The binder, an antibody Fv, covered a patch of outer membrane lipoprotein Omp10 formed by several strands, their adjoining loops and the nearby N-terminus. The patch mixed hydrophobic side chains with polar and charged ones.

Target sequence: MTIARKILSAGAAGALATMLAACTTGGSDGPPISSQARGVEGSWLNAEGKAVSTLNGGVFTTVSAETGEKFADGSYTKTGATSVEINGTSLIRQQPIAFNCLLVSINQLNCTSSAGQNFVLTRRS

Starting design: VH: EVQLVESGGGLVQPGGSLRLSCAASGFVFRYSYMHWVRQAPGKGLEWVGWIDVLDDSTNYADSVKGRFTISADTSKNTAYLQMNSLRAEDTAVYYCARQPYYDPFFPDDGEGMAYWGQGTLVTVSS VL: DIQMTQSPSSLSASVGDRVTITCRASQDIDDDLAWYQQKPGKAPKLLIYSADNLGSGVPSRFSGSGSGTDFTLTISSLQPEDFATYYCQQDSGGTVTFGQGTKVEIK

H: and L: mark the binder's heavy and light chains, and unprefixed residues belong to the target. Numbering is sequential along each chain. All structures and outcomes here were computed, and none was measured.

## Step 1

H:Q99F + H:P104F changed two CDR-H3 residues: H:Gln99 grazed Ile3, and H:Pro104 lay against Ala51 and Phe71. The pair made no clear difference in silico, so the starting design remained the working design. In a shifted pose, H:Phe99 reached Met1, while H:Phe104 kept Phe71 but lost Ala51. Gains and losses may have balanced.

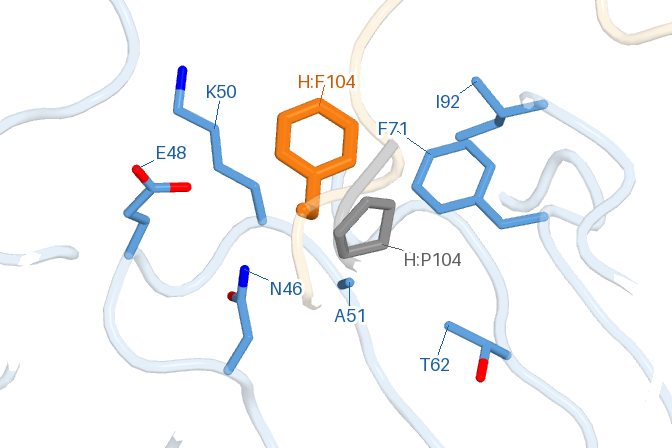
H:P104F near Ala51 and Phe71, with the old side chain gray, the new one orange and target residues blue. Each close-up shows one of several predicted models, with close polar atoms joined by dashes; the description keeps to bonds found in a majority of the models.

## Step 2

H:Q99F + H:P104I replaced the same residues, this time putting isoleucine where proline met Ala51 and Phe71. This variant underperformed in silico and was dropped. It could not be placed reliably on the target. Only position 104 differed from step 1, so beta-branched isoleucine may have suited the loop less than phenylalanine.

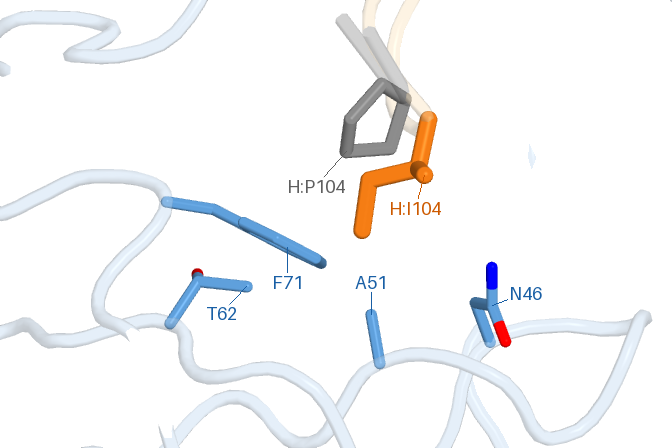
H:P104I with Asn46, Ala51, Thr62 and Phe71.

## Step 3

H:V28T altered a CDR-H1 valine resting on Gln94. The change was computed to be favorable and entered the working design. H:Thr28 only brushed Ile92, and H:Tyr102 lost its contact with Phe71. A hydroxyl may suit this partly polar edge, but the contacts did not explain the gain.

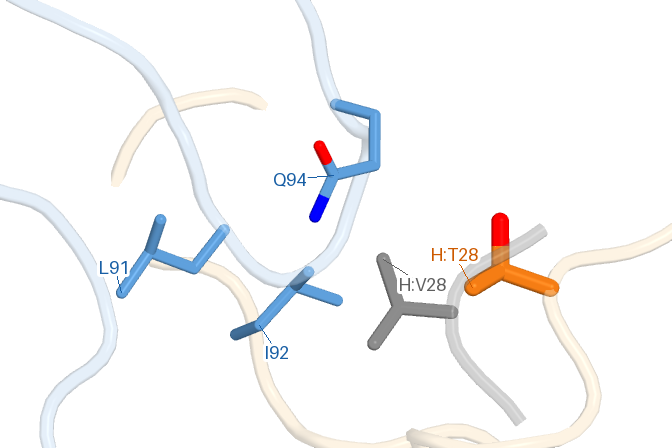
H:V28T with Leu91, Ile92 and Gln94.

## Step 4

H:D52E + L:G93N lengthened an aspartate salt-bridged to Lys6 and replaced a glycine that skimmed Ile3. Predicted binding was about the same, and neither change was kept. Neither new side chain held a lasting contact. The pose moved, and a new H:Arg30 salt bridge to Glu69 may have helped offset the lost bridges to Lys6.

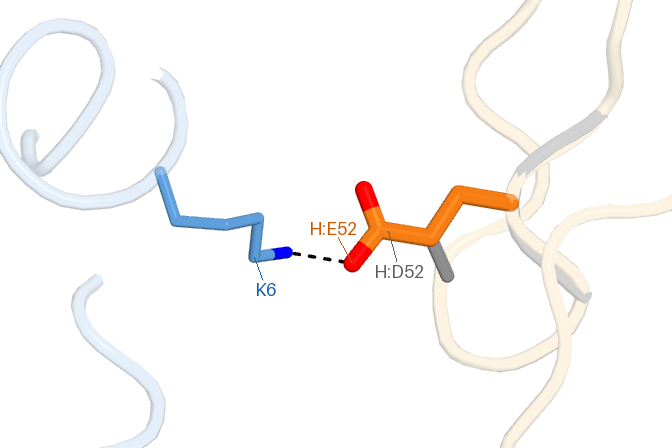
H:D52E near Lys6, with the old binder overlaid on the new pose.

## Step 5

H:F106L replaced a CDR-H3 ring lying against Ser90, Arg93, Gln95 and Ile97. The variant was predicted to bind more weakly and was set aside. Leucine kept the other partners but lost Ser90 as the binder shifted. A broad, flat ring probably covered this surface better.

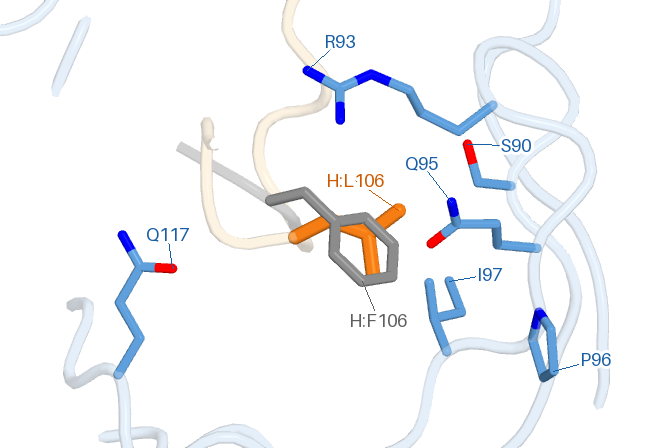
H:F106L with Ser90, Arg93, Gln95 and Ile97.

## Step 6

H:S57N + H:Y101F changed a serine lightly touching Lys6 and a tyrosine resting on Ile92. Together they were computed to be unfavorable and were discarded. H:Asn57 had no stable partner, and H:Phe101 only grazed Lys6 and Ile92. In the altered pose H:Tyr31 also left Leu91 and Ile92, so thinner coverage of that loop may have contributed.

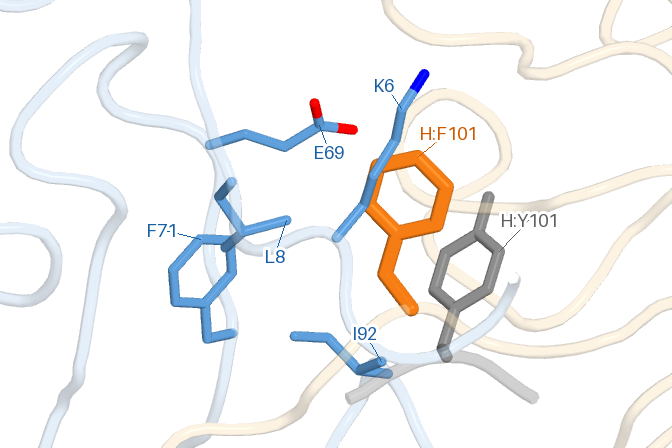
H:Y101F with Lys6, Phe71 and Ile92.

## Step 7

H:E111V + L:D32W removed two acids: H:Glu111 brushed Met1, Thr2 and Lys50, and L:Asp32 lay against Met1. The working design outperformed this variant in silico and was retained. H:Val111 made no persistent contact, while L:Trp32 settled on Ala4 and Arg5 and H:Tyr33 lost Ala4. Either the added bulk or the lost charge near the basic N-terminus could have been responsible.

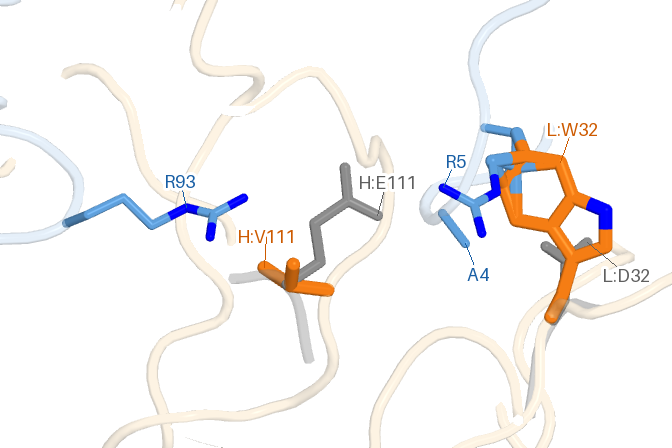
L:D32W and H:E111V with Ala4, Arg5 and Arg93, the old binder overlaid on the new pose.

## Step 8

H:D103S + H:F105Y altered the tip of CDR-H3. H:Asp103 hydrogen-bonded to Ser90 and touched Ile92, while H:Phe105 sat among Phe60, Thr62, Ala72, Ile97 and Phe99. Predicted binding was much weaker, and the pair was dropped. No dependable pose emerged. A hydroxyl in that largely hydrophobic pocket could be costly, as could losing the aspartate's hydrogen bond, and the two effects were not separated.

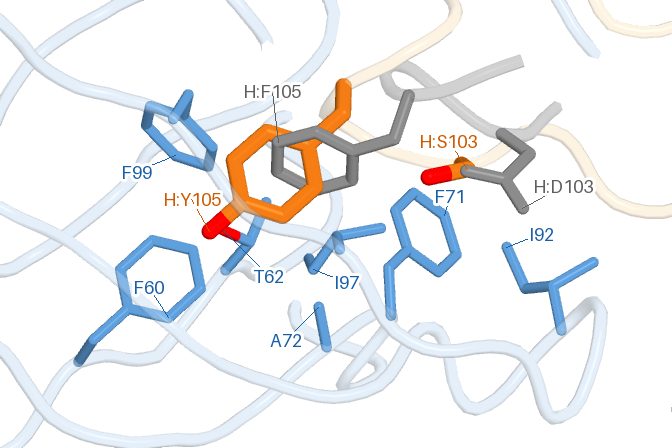
H:F105Y and H:D103S with Phe60, Ile92, Ile97 and Phe99, the variant overlaid on the earlier pose.

## Step 9

H:Y101E + H:F106Y changed the tyrosine on Ile92 and the phenylalanine spanning Ser90, Arg93, Gln95 and Ile97. The combination underperformed in silico and was not adopted. H:Glu101 only skimmed Ile92 and Arg93. H:Tyr106 gained a hydrogen bond to the Pro96 backbone but lost Ile97. The new bond may not have repaid the lost hydrophobic packing.

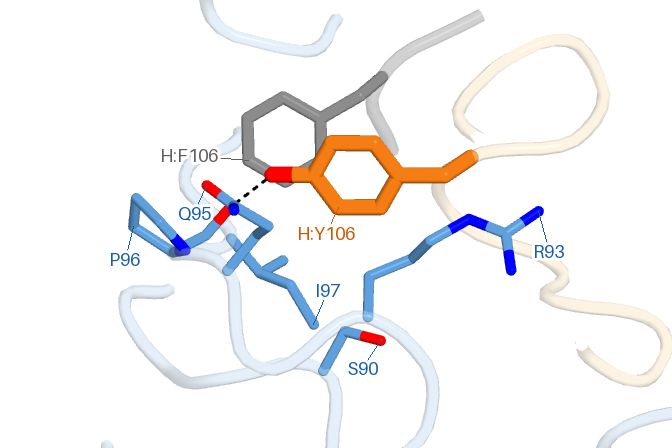
H:F106Y with Ser90, Arg93, Pro96 and Ile97.

## Step 10

H:Y102T + H:F105I replaced the tyrosine that hydrogen-bonded to Asn46 and Glu48 and leaned on Lys50, along with the phenylalanine in the Phe60 pocket. The result was computed to be unfavorable, leaving the working design unchanged. In a displaced pose, H:Thr102 bonded to the Ala4 backbone instead. H:Ile105 kept Phe60 and Phe99 but traded its other partners for Phe119 and Leu121. The smaller side chains apparently could not span the original sites.

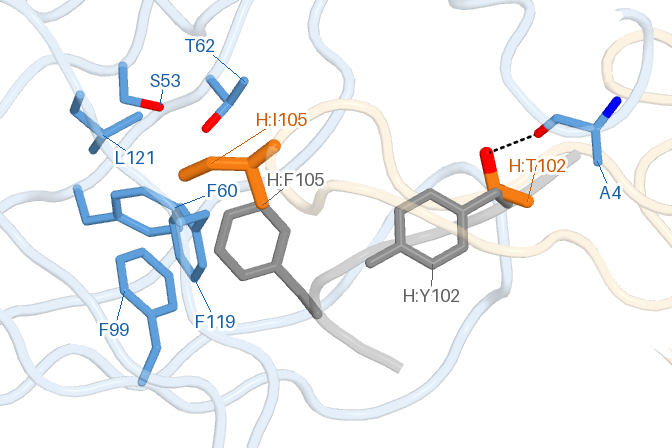
H:F105I and H:Y102T with Ala4, Phe60, Phe99 and Phe119, the old binder overlaid on the new pose.

## Step 11

H:Y33Q + H:F105V removed one ring from Ala4 and another from the Phe60 pocket. This variant underperformed by a wide margin in silico and was discarded. Its position on the target was uncertain. Valine probably underfilled the pocket, though the loss of H:Tyr33 may also have mattered.

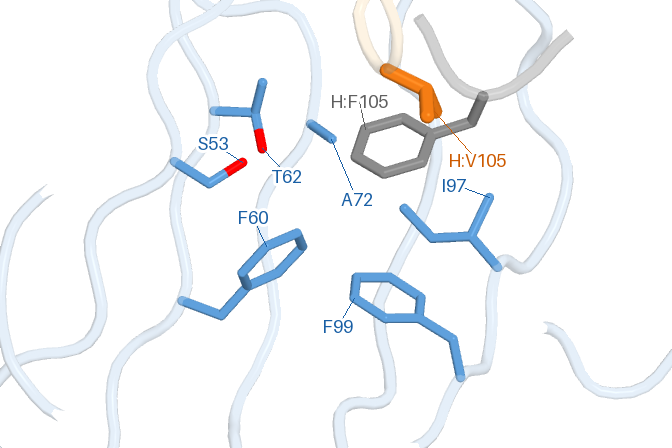
H:F105V with Phe60, Ile97 and Phe99, the variant overlaid on the earlier pose.

## Step 12

H:V53T + H:G110N changed residues in CDR-H2 and CDR-H3 that had no lasting contact with the target. The variant was predicted to bind much more tightly and became the working design. H:Thr53 still had no stable partner, and H:Asn110 only brushed Arg93.

The pose shifted, however. H:Val2 and the H:Gly26 backbone met Gln94, and H:Thr28 hydrogen-bonded to the Lys70 backbone, while H:Tyr31 left Leu91 and Ile92. The benefit may have come indirectly through loop shape, although similar Gln94 contacts had appeared in step 6 without a gain.

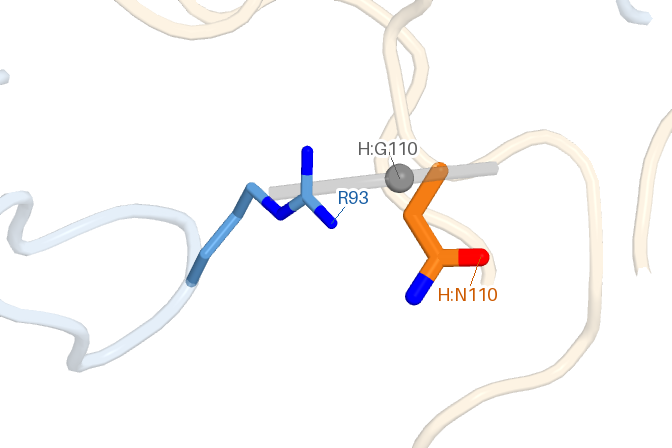
H:G110N near Arg93, with the old binder overlaid on the new pose.

## Step 13

H:E111R + L:G94F reversed the charge of a glutamate that now had no regular partner and enlarged a glycine skimming Met1, Thr2 and Ile3. The pair was computed to be strongly unfavorable and was dropped. H:Arg111 found no partner either, L:Phe94 lay against Met1 and Thr2, and H:Asp109 gained a salt bridge to Arg93. These contacts did not explain the loss; charge repulsion or CDR-L3 strain were possible causes.

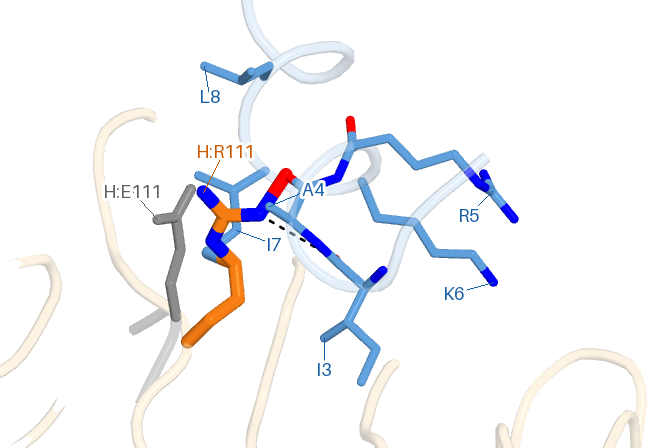
H:E111R with Ile3, Arg5 and Lys6.

## Step 14

H:Y102R replaced the tyrosine then hydrogen-bonded to Asn46 and resting on Lys50 and Phe71. Much weaker binding was predicted, so the tyrosine stayed. Arginine left that site and only grazed Ala4, Arg5 and Ile92, while the shifted pose lost the CDR-H1 bonds to Gln94 and Lys70. The site probably needed a ring with a hydroxyl long enough to reach Asn46, and a positive charge near Lys50 may have added to the cost.

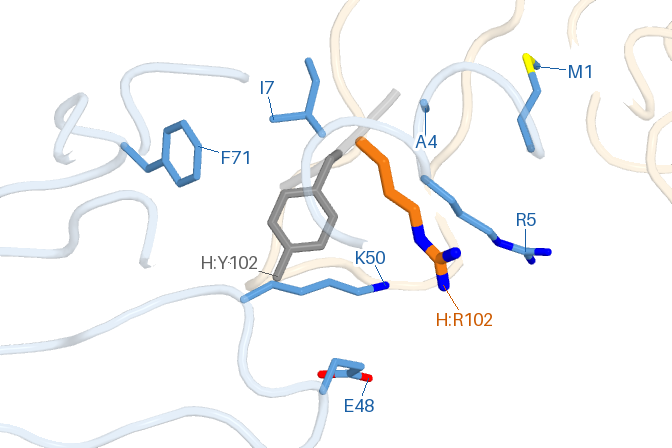
H:Y102R with Ala4, Arg5, Lys50 and Phe71.

## Step 15

H:D52E + L:S56F changed the aspartate paired with Lys6 and a CDR-L2 serine hydrogen-bonded to Gln95. The variant outperformed the working design in silico and replaced it. H:Glu52 held no lasting contact, but L:Phe56 lay across Gln95 and Pro96. Elsewhere, H:Tyr31 bonded to Thr67 and H:Asp109 paired with Arg93. Aromatic rings pack well on proline, making L:Phe56 a plausible contributor, though it was never tested alone.

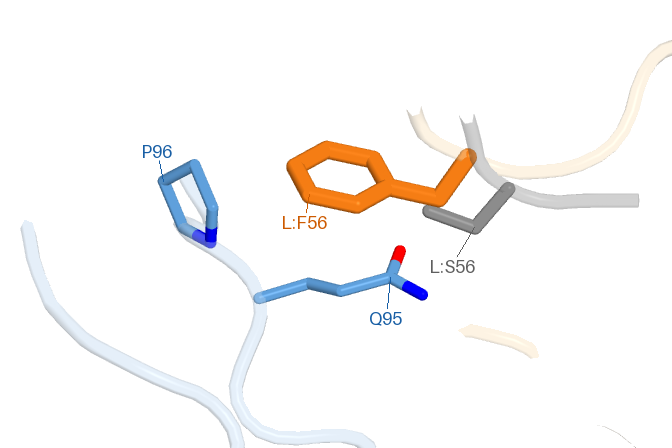
L:S56F with Gln95 and Pro96.

## Step 16

H:Y102H + L:G94L changed the tyrosine at Asn46, Lys50 and Phe71 and a glycine lightly touching Ile3. The variant underperformed badly in silico and was not kept. H:His102 moved to Ala4, L:Leu94 only brushed Thr2 and Ile3, and H:Thr28 lost Lys70, Leu91 and Ile92. Like threonine and arginine, histidine failed to hold the tyrosine's site, although the leucine may have shared the blame.

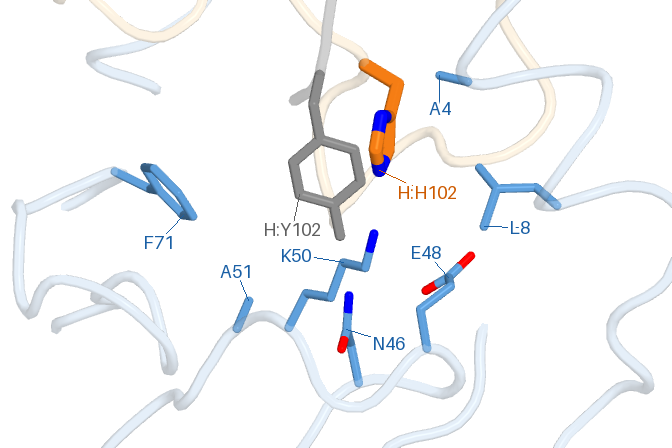
H:Y102H with Ala4, Asn46, Lys50 and Phe71.

## The resulting design

The best design came from step 15 and carried H:V28T + H:D52E + H:V53T + H:G110N + L:S56F. It was predicted to bind much more tightly than the start, with a confidently modelled interface.

Final design: VH: EVQLVESGGGLVQPGGSLRLSCAASGFTFRYSYMHWVRQAPGKGLEWVGWIETLDDSTNYADSVKGRFTISADTSKNTAYLQMNSLRAEDTAVYYCARQPYYDPFFPDDNEGMAYWGQGTLVTVSS VL: DIQMTQSPSSLSASVGDRVTITCRASQDIDDDLAWYQQKPGKAPKLLIYSADNLGFGVPSRFSGSGSGTDFTLTISSLQPEDFATYYCQQDSGGTVTFGQGTKVEIK

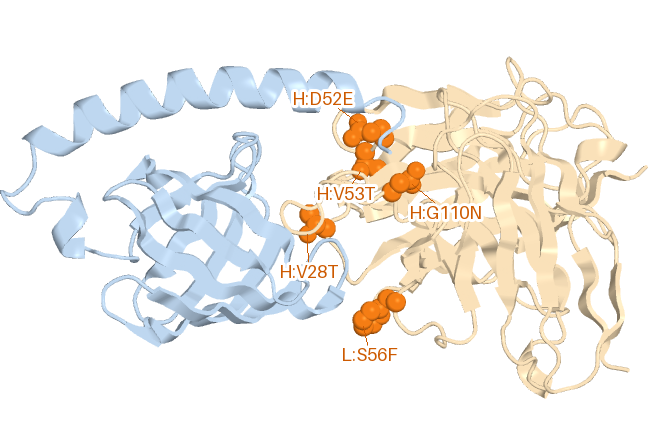
The whole final complex, with the target pale blue, the binder pale orange and side chains that differ from the start as orange spheres.

## What the target wants

The predictions favored keeping the core of CDR-H3. That meant phenylalanine at H:105 in the hydrophobic pocket around Phe60 and Phe99, phenylalanine at H:106 over Arg93 and Ile97, and tyrosine at H:102 between Asn46, Lys50 and Phe71. H:Asp103 supplied a hydrogen bond to Ser90, H:Pro104 covered Ala51 and Phe71, and the acids H:Asp109 and H:Glu111 paired with Arg93.

The computed gains came from around that core: threonine at H:28, the polar pair H:Thr53 and H:Asn110, and the pair that placed L:Phe56 on Pro96. In the final model, H:Arg30 and H:Tyr31 added polar contacts to Glu69 and Thr67.

The predictions argued against replacing H:Tyr102 or shrinking H:Phe106, each unfavorable as a single change. Replacing H:Phe105, H:Tyr101 or H:Glu111, or adding bulk at L:Asp32 or L:Gly94, also looked unfavorable, though that evidence came only from paired changes.